The site to be covered on shikimate kinase from Ruegeria pomeroyi is chemically mixed: exposed leucines, prolines and phenylalanines lie among charged side chains. A binder has to bury the greasy patches without stranding the charges beside them.

The target sequence is MSKIEHNSAKTIDGGAAALHKTVVMVGMMGAGKTAVGRALAQRLGVPFLDSDAEIESAANMSIPEIFERDGEAFFRDRESRVIARLLEGAPCVLSTGGGAFLAEANRRMISEHGVSVWLKADLTVLWNRVRHKDTRPLLRTADPRATLRALYEARVPLYSEADLCVISDGETSIEQMVDRVIAALATRKDVLELS

The starting design, an 87-residue helical minibinder, is DDEDDEDLSPEERRARRRRYRRNERIYRRAMRLFGDDPAMIMKVFQMAATYVIDRVEDNPDNSDEFFDMLEEKIDEFADEKEAERRR

Folding the sequences together gives this model.
């Protein structure tokens, strides 16, 4: 509360942000990718886009229909082409389907033409967020927390290839998380210019 | 159920319960197919994360086709593992 002005410099003027490259949010279920990504896009004055929705729009059919008709390999090729197109367009905050970041070619393309941000949350945070969601039955094993841990450990090597990493904890508000993401992005002047 | 239900319309709550029951069915199918092999069960959860979970959380109204696709992938995976065991 160091300033009384309602027009924060972070939104439009003097300290206005200029995003030069698309930001791709990655991370485990429960990390807050969508909530933080939407808030980030709003703060930066750019669109929040979903690569799966763009794929479905371009194909004029649903992703499951694409899989059934043309197979997964065809879908993955289309997915990569759509991501490439979105990275070449106006800067935005981009959400991708769960499998997109697992492909090395996609990770390279995102790092070369955009920037990936890993929202890294510890297991306790992830567990507390996912245990109440529609997906909880899929964690029904003898030890559901250990199941989530094993999934996390399988995904960490791939997520750790993200260009930037921001810690997501259970005590930080969405707006504070956006502040942290913006700070990380600003370490890359080719990505985000604050002044 | 959980605290998110207080913000949902009755119709949204019903849709959420349908998805929950669908998830339970998929879990039971996985346990029937792979219940004695933790690595295989983990692969099913990886498939679910890859194909469905983030999408259902963000866009619950269009989930049925994604769950159908997941069931097909699970069955394909089971067929592949059965073929490997028979070699």
């Amino acid at each position: 509360m160091s300033k009384i002005e309602h027009n924060s410099a972070k939104t439009i003027d003097g300290g206005a942000a200029a995003l030069h490259k698309t930001v791709v949010m990655v991370g485990m279920m429960g990390a807050g990718k969508t909530a933080v990504g939407r808030a980030l896009a709003q703060r930066l004055g750019v669109p929040f886009l979903d690569s799966d929705a763009e794929i479905e729009s371009a194909a004029n059919m649903s992703i499951p229909e694409i899989f059934e008709r043309d197979g997964e390999a065809f879908f993955r090729d289309r997915e990569s082409r759509v991501i490439a197109r979105l990275l070449e367009g106006a800067p935005c905050v981009l959400s991708t389907g769960g499998g997109a970041f697992l492909a090395e070619a996609n990770r390279r393309m995102i790092s070369e033409h955009g920037v990936s941000v890993w929202l890294k949350a510890d297991l306790t945070v992830l567990w507390n967020r996912v245990r109440h969601k529609d997906t909880r039955p899929l964690l029904r094993t003898a030890d559901p927390r250990a199941t989530l841990r094993a999934l996390y450990e399988a995904r960490v090597p791939l997520y750790s290839e993200a260009d930037l990493c921001v810690i997501s904890d259970g005590e930080t508000s969405i707006e504070q998380m956006v502040d942290r993401v913006i700070a990380a992005l600003a370490t890359r002047k080719d990505v985000l210019e604050l002044s | 159920d959980d605290e998110d239900d207080e913000d949902l319309s009755p119709e949204e709550r019903r849709a959420r319960r349908r998805r929950y029951r669908r998830n339970e069915r998929i879990y039971r199918r996985a346990m029937r197919l792979f219940g004695d092999d933790p690595a295989m069960i983990m692969k099913v959860f990886q498939m679910a994360a890859t194909y469905v979970i983030d999408r259902v959380e963000d866009n619950p109204d269009n989930s049925d086709e994604f769950f159908d696709m997941l069931e097909e992938k699970i069955d394909e995976f089971a067929d592949e593992k059965e073929a490997e065991r028979r070699r």

All structures and binding effects here are predicted by computation, not measured at the bench. Mutations are always in the binder, and each design is compared with its parent, the best design so far.

The first design combines Gln46Ile and Tyr51His in helix 2. Gln46 rests on target Leu151, while Tyr51 lies against target Phe67 and hydrogen-bonds to target Glu72. After these mutations, the binder is predicted to bind more loosely. No reliable pose emerges, neither mutation can be blamed individually, and the start remains the parent.

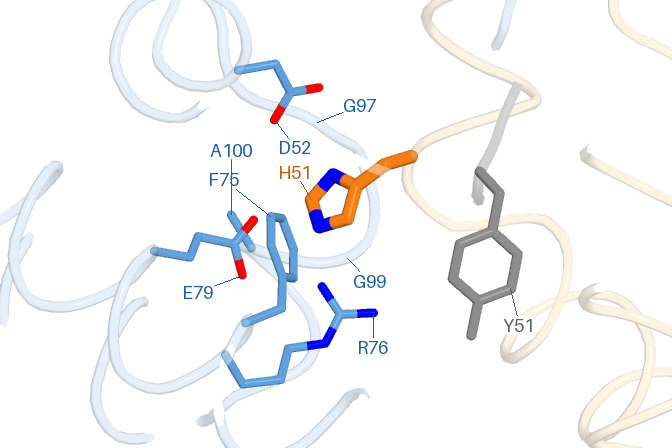
Tyr51His near target Phe75, Arg76 and Glu79, with the old side chain gray, the new one orange and target residues blue. Only one of the repeated predictions is pictured each time, with dashes for its possible hydrogen bonds; the text goes by what most predictions agree on, which may be fewer bonds.

Phe45Val, also in helix 2, replaces a ring that touches target Leu138, Leu139 and Thr147. It is expected to render the binder more potent at binding than its parent. Valine keeps only Thr147, while binder Tyr27 gains target Thr141. Perhaps the smaller side chain lets the neighboring helices settle more comfortably. Val45 is carried forward.

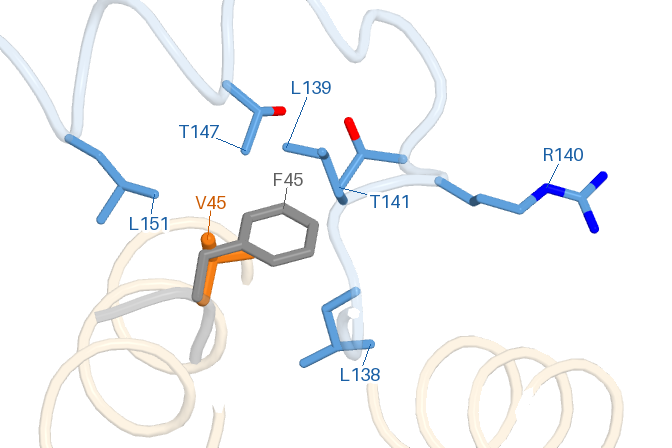
Phe45Val beside target Leu138, Leu139 and Thr147.

Ala48Ile enlarges a helix 2 residue that only grazes target Leu138. With it, the modelled complex seems much more loosely bound, and the binder cannot be placed with confidence. There is probably too little room for a branched side chain, and alanine stays.

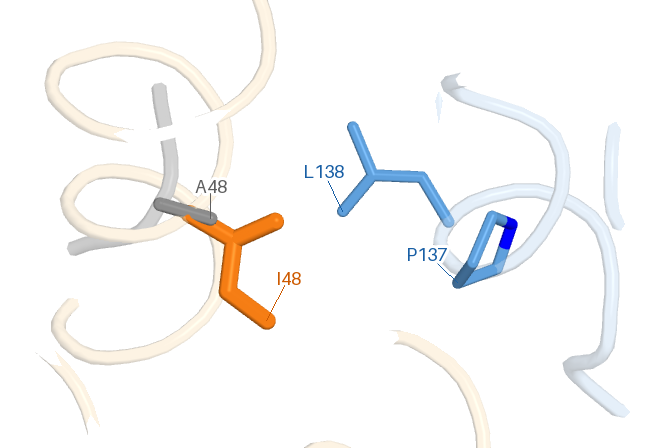
Ala48Ile beside target Pro137 and Leu138.

Further along the helix, Ile53Phe alters a contact with target Met29. If this mutation is made, binding is predicted to be poorer. The ring reaches target Thr135 and Leu138 as well as Met29, but binder Arg16 loses its salt bridge to target Asp134, and Val45 leaves target Thr147. The extra bulk may shift the binder at the expense of distant contacts, so Ile53 remains.

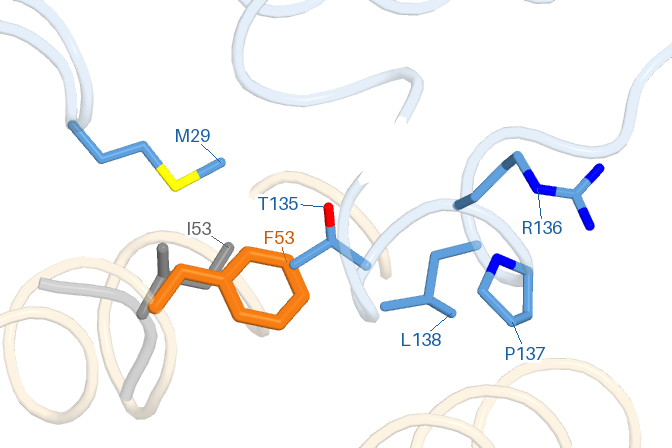
Ile53Phe among target Met29, Thr135 and Leu138.

In helix 3, Glu65Ala removes a carboxylate that hydrogen-bonds to target Ser62, touches Pro64 and sits near the target's own Glu65. According to the prediction, this variant binds about as well as the parent. Alanine lies against target Ile63 and Pro64, and relief of charge repulsion may offset the lost hydrogen bond. The parent is kept.

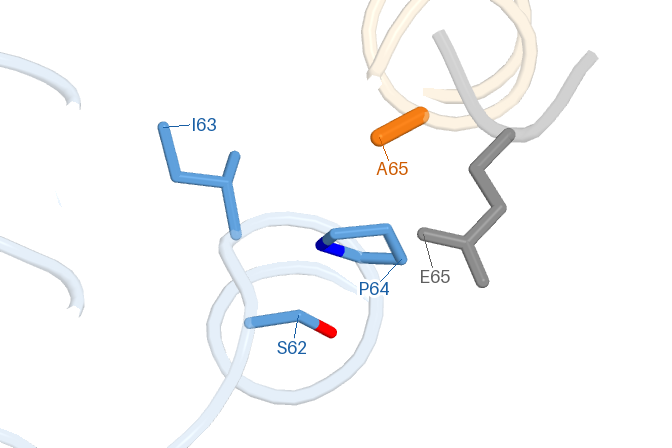
Glu65Ala beside target Ser62, Ile63 and Pro64.

Next door, Phe66Met replaces the ring covering target Ile63 and Pro64. After this change, the binder is expected to bind more loosely, and the mutation is dropped. The pose is too uncertain to interpret, though a flexible chain may cover proline less well than a flat ring does.

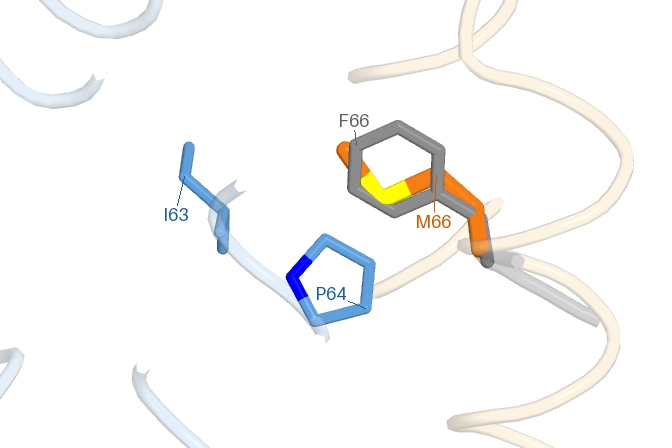
Phe66Met beside target Ile63 and Pro64.

Glu24Gln, Val45Met and Lys73Asn arrive together. Glu24 in helix 1 pairs with target Arg140, Val45 touches target Thr147, and Lys73 in helix 3 meets target Phe67 and pairs with target Glu72. The combination is predicted to make the binder far less potent at binding, and it is discarded. No dependable pose is found; removing the salt bridges and restoring bulk at position 45 are both plausible causes.

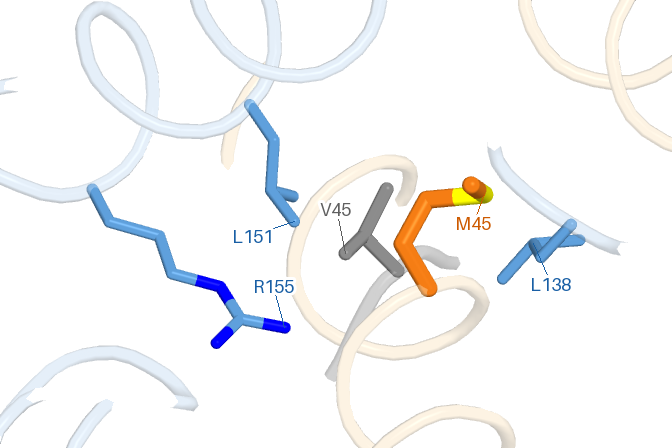
Val45Met near target Leu138, Leu151 and Arg155, with the old binder laid onto the new pose.

Gln46Glu and Met47Phe change adjacent helix 2 residues, the first touching target Leu151 and the second lacking a steady partner. With both, the predicted complex seems much more tightly bound, and this becomes the parent. Glu46 still touches Leu151, Phe47 reaches target Phe67, and binder Tyr51 adds target Phe75 and a hydrogen bond to target Arg76. Better aromatic packing could be responsible, as could the added negative charge.

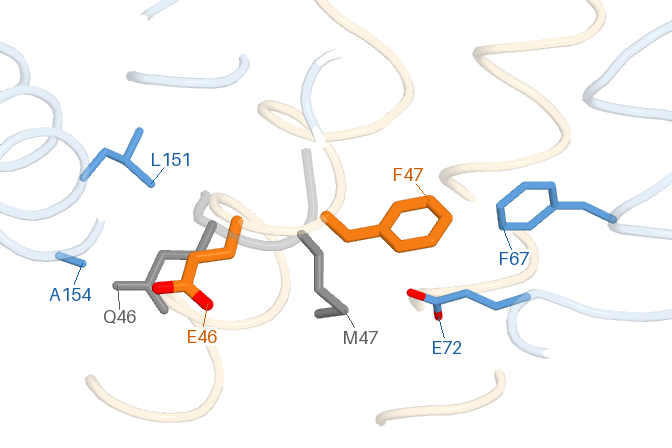
Gln46Glu and Met47Phe with target Phe67, Glu72 and Leu151.

The next design carries Tyr27Ser, Tyr51Val and Glu65Lys. Tyr27 in helix 1 covers target Pro137, Arg140 and Thr141; Tyr51 sits among target Phe67, Glu72, Phe75 and Arg76; and Glu65 meets target Ser62 and Pro64. If all three are made, binding is expected to be comparable. Ser27 hydrogen-bonds to the Pro137 backbone, Val51 retains only Phe67, and Lys65 forms a salt bridge with target Glu65. The new polar pairings may repay the lost packing, but the parent is unchanged.

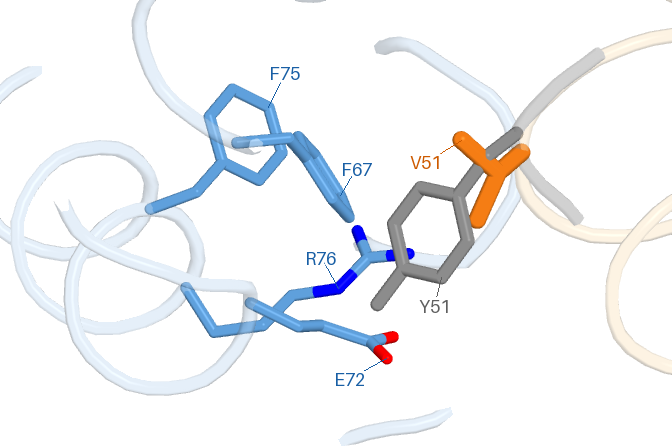
Tyr51Val among target Phe67, Glu72, Phe75 and Arg76.

Ala49Met lengthens a helix 2 side chain facing target Leu151. The prediction has this variant binding much like the parent. Methionine adds target Met29, but binder Tyr27 loses target Pro137 and Val45 loses target Thr147. It looks like an even trade, and Ala49 stays.

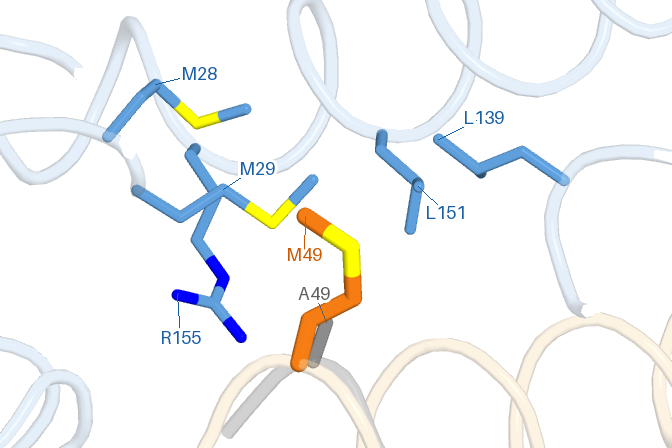
Ala49Met near target Met29 and Leu151.

Asn23Ala and Tyr27Arg in helix 1 come with Glu72Asn in helix 3. Asn23 hydrogen-bonds to the backbone of target Asp134 and touches Pro137 and Leu138, Tyr27 lies over target Pro137, Arg140 and Thr141, and binder Glu72 sits near target Glu68. After these mutations, the binder is predicted to bind tighter, and all are carried forward. Ala23 nestles against target Thr135, Pro137 and Leu138, Arg27 lies along Pro137 and Arg140 despite the like charge, and Asn72 has no steady partner. Closer nonpolar packing and reduced acidic repulsion are both possible explanations.

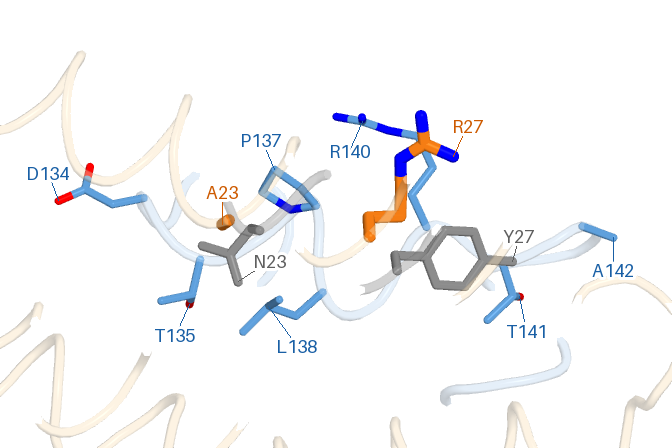
Asn23Ala and Tyr27Arg along target Thr135, Pro137, Leu138 and Arg140.

Phe66Tyr adds a hydroxyl to the helix 3 ring, which in this parent touches only target Pro64. With it, the modelled complex seems more tightly bound, and tyrosine is kept. The ring still rests on Pro64, while binder Asp54 gains a hydrogen bond to the backbone of target Gly30. The local contacts do not explain the improvement.

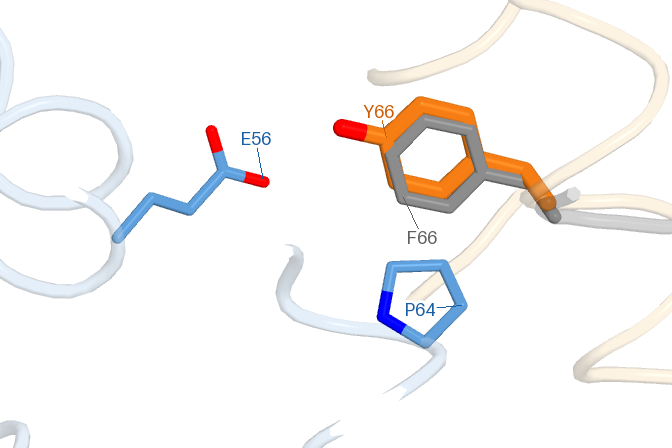
Phe66Tyr near target Glu56 and Pro64.

Phe47Ile removes the helix 2 ring that leans on target Phe67. If it is made, binding is expected to be comparable. Isoleucine finds no lasting contact with the target, which suggests the ring's contact is dispensable. The parent stands.

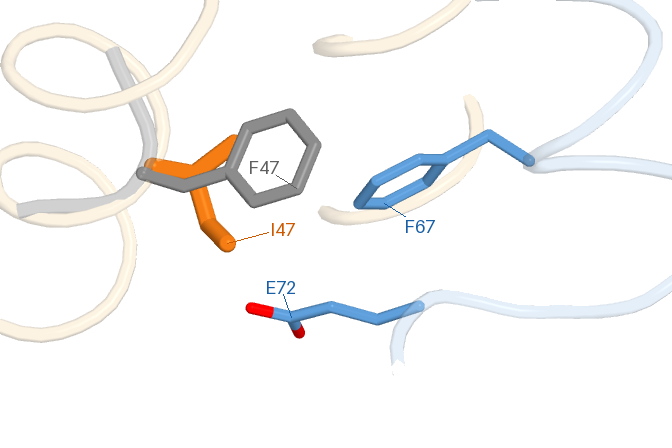
Phe47Ile near target Phe67 and Glu72.

Phe47Leu puts a differently branched side chain in place of that same ring against target Phe67. According to the prediction, it binds essentially no differently from the parent, which is retained. Leucine also fails to engage the target steadily. This hints that Glu46 mattered in the earlier pair, although it is never tested alone.

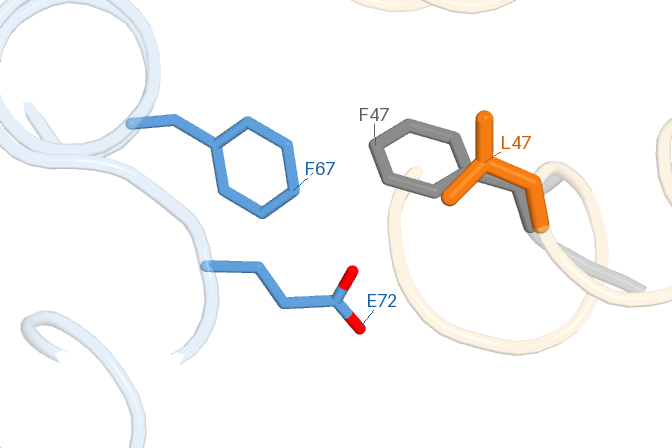
Phe47Leu near target Phe67 and Glu72.

The best design overall carries Asn23Ala, Tyr27Arg, Phe45Val, Gln46Glu, Met47Phe, Phe66Tyr and Glu72Asn, and is predicted to bind far better than the start. Its sequence is DDEDDEDLSPEERRARRRRYRRAERIRRRAMRLFGDDPAMIMKVVEFAATYVIDRVEDNPDNSDEYFDMLENKIDEFADEKEAERRR

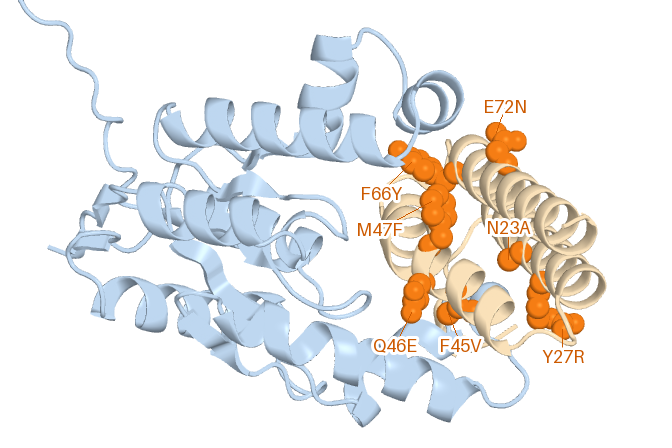
The whole final complex, with the target pale blue, the binder pale orange and side chains that differ from the start as orange spheres.

The predictions favor a binder whose helix 2 presents compact nonpolar side chains: Val45 against target Thr147, Ala48 against Leu138 and Ile53 against Met29. They also favor Glu46 together with a hydrophobic residue at 47, which need not be aromatic, and tyrosine at 66 over target Pro64. Ala23 suits the target's Pro137 region, at least alongside its companion mutations, while Tyr51 is well connected but appears replaceable when other positions change too. Around this core, binder Arg16 and Arg19 pair with target Asp134, Glu24 with target Arg140, Asp54 with target Lys33, Arg55 with target Asp52, and Lys73 with target Glu72. The predictions argue against extra bulk at 45, 48 or 53, against methionine at 66 and, less certainly, against neutralizing the charges at 24 and 73.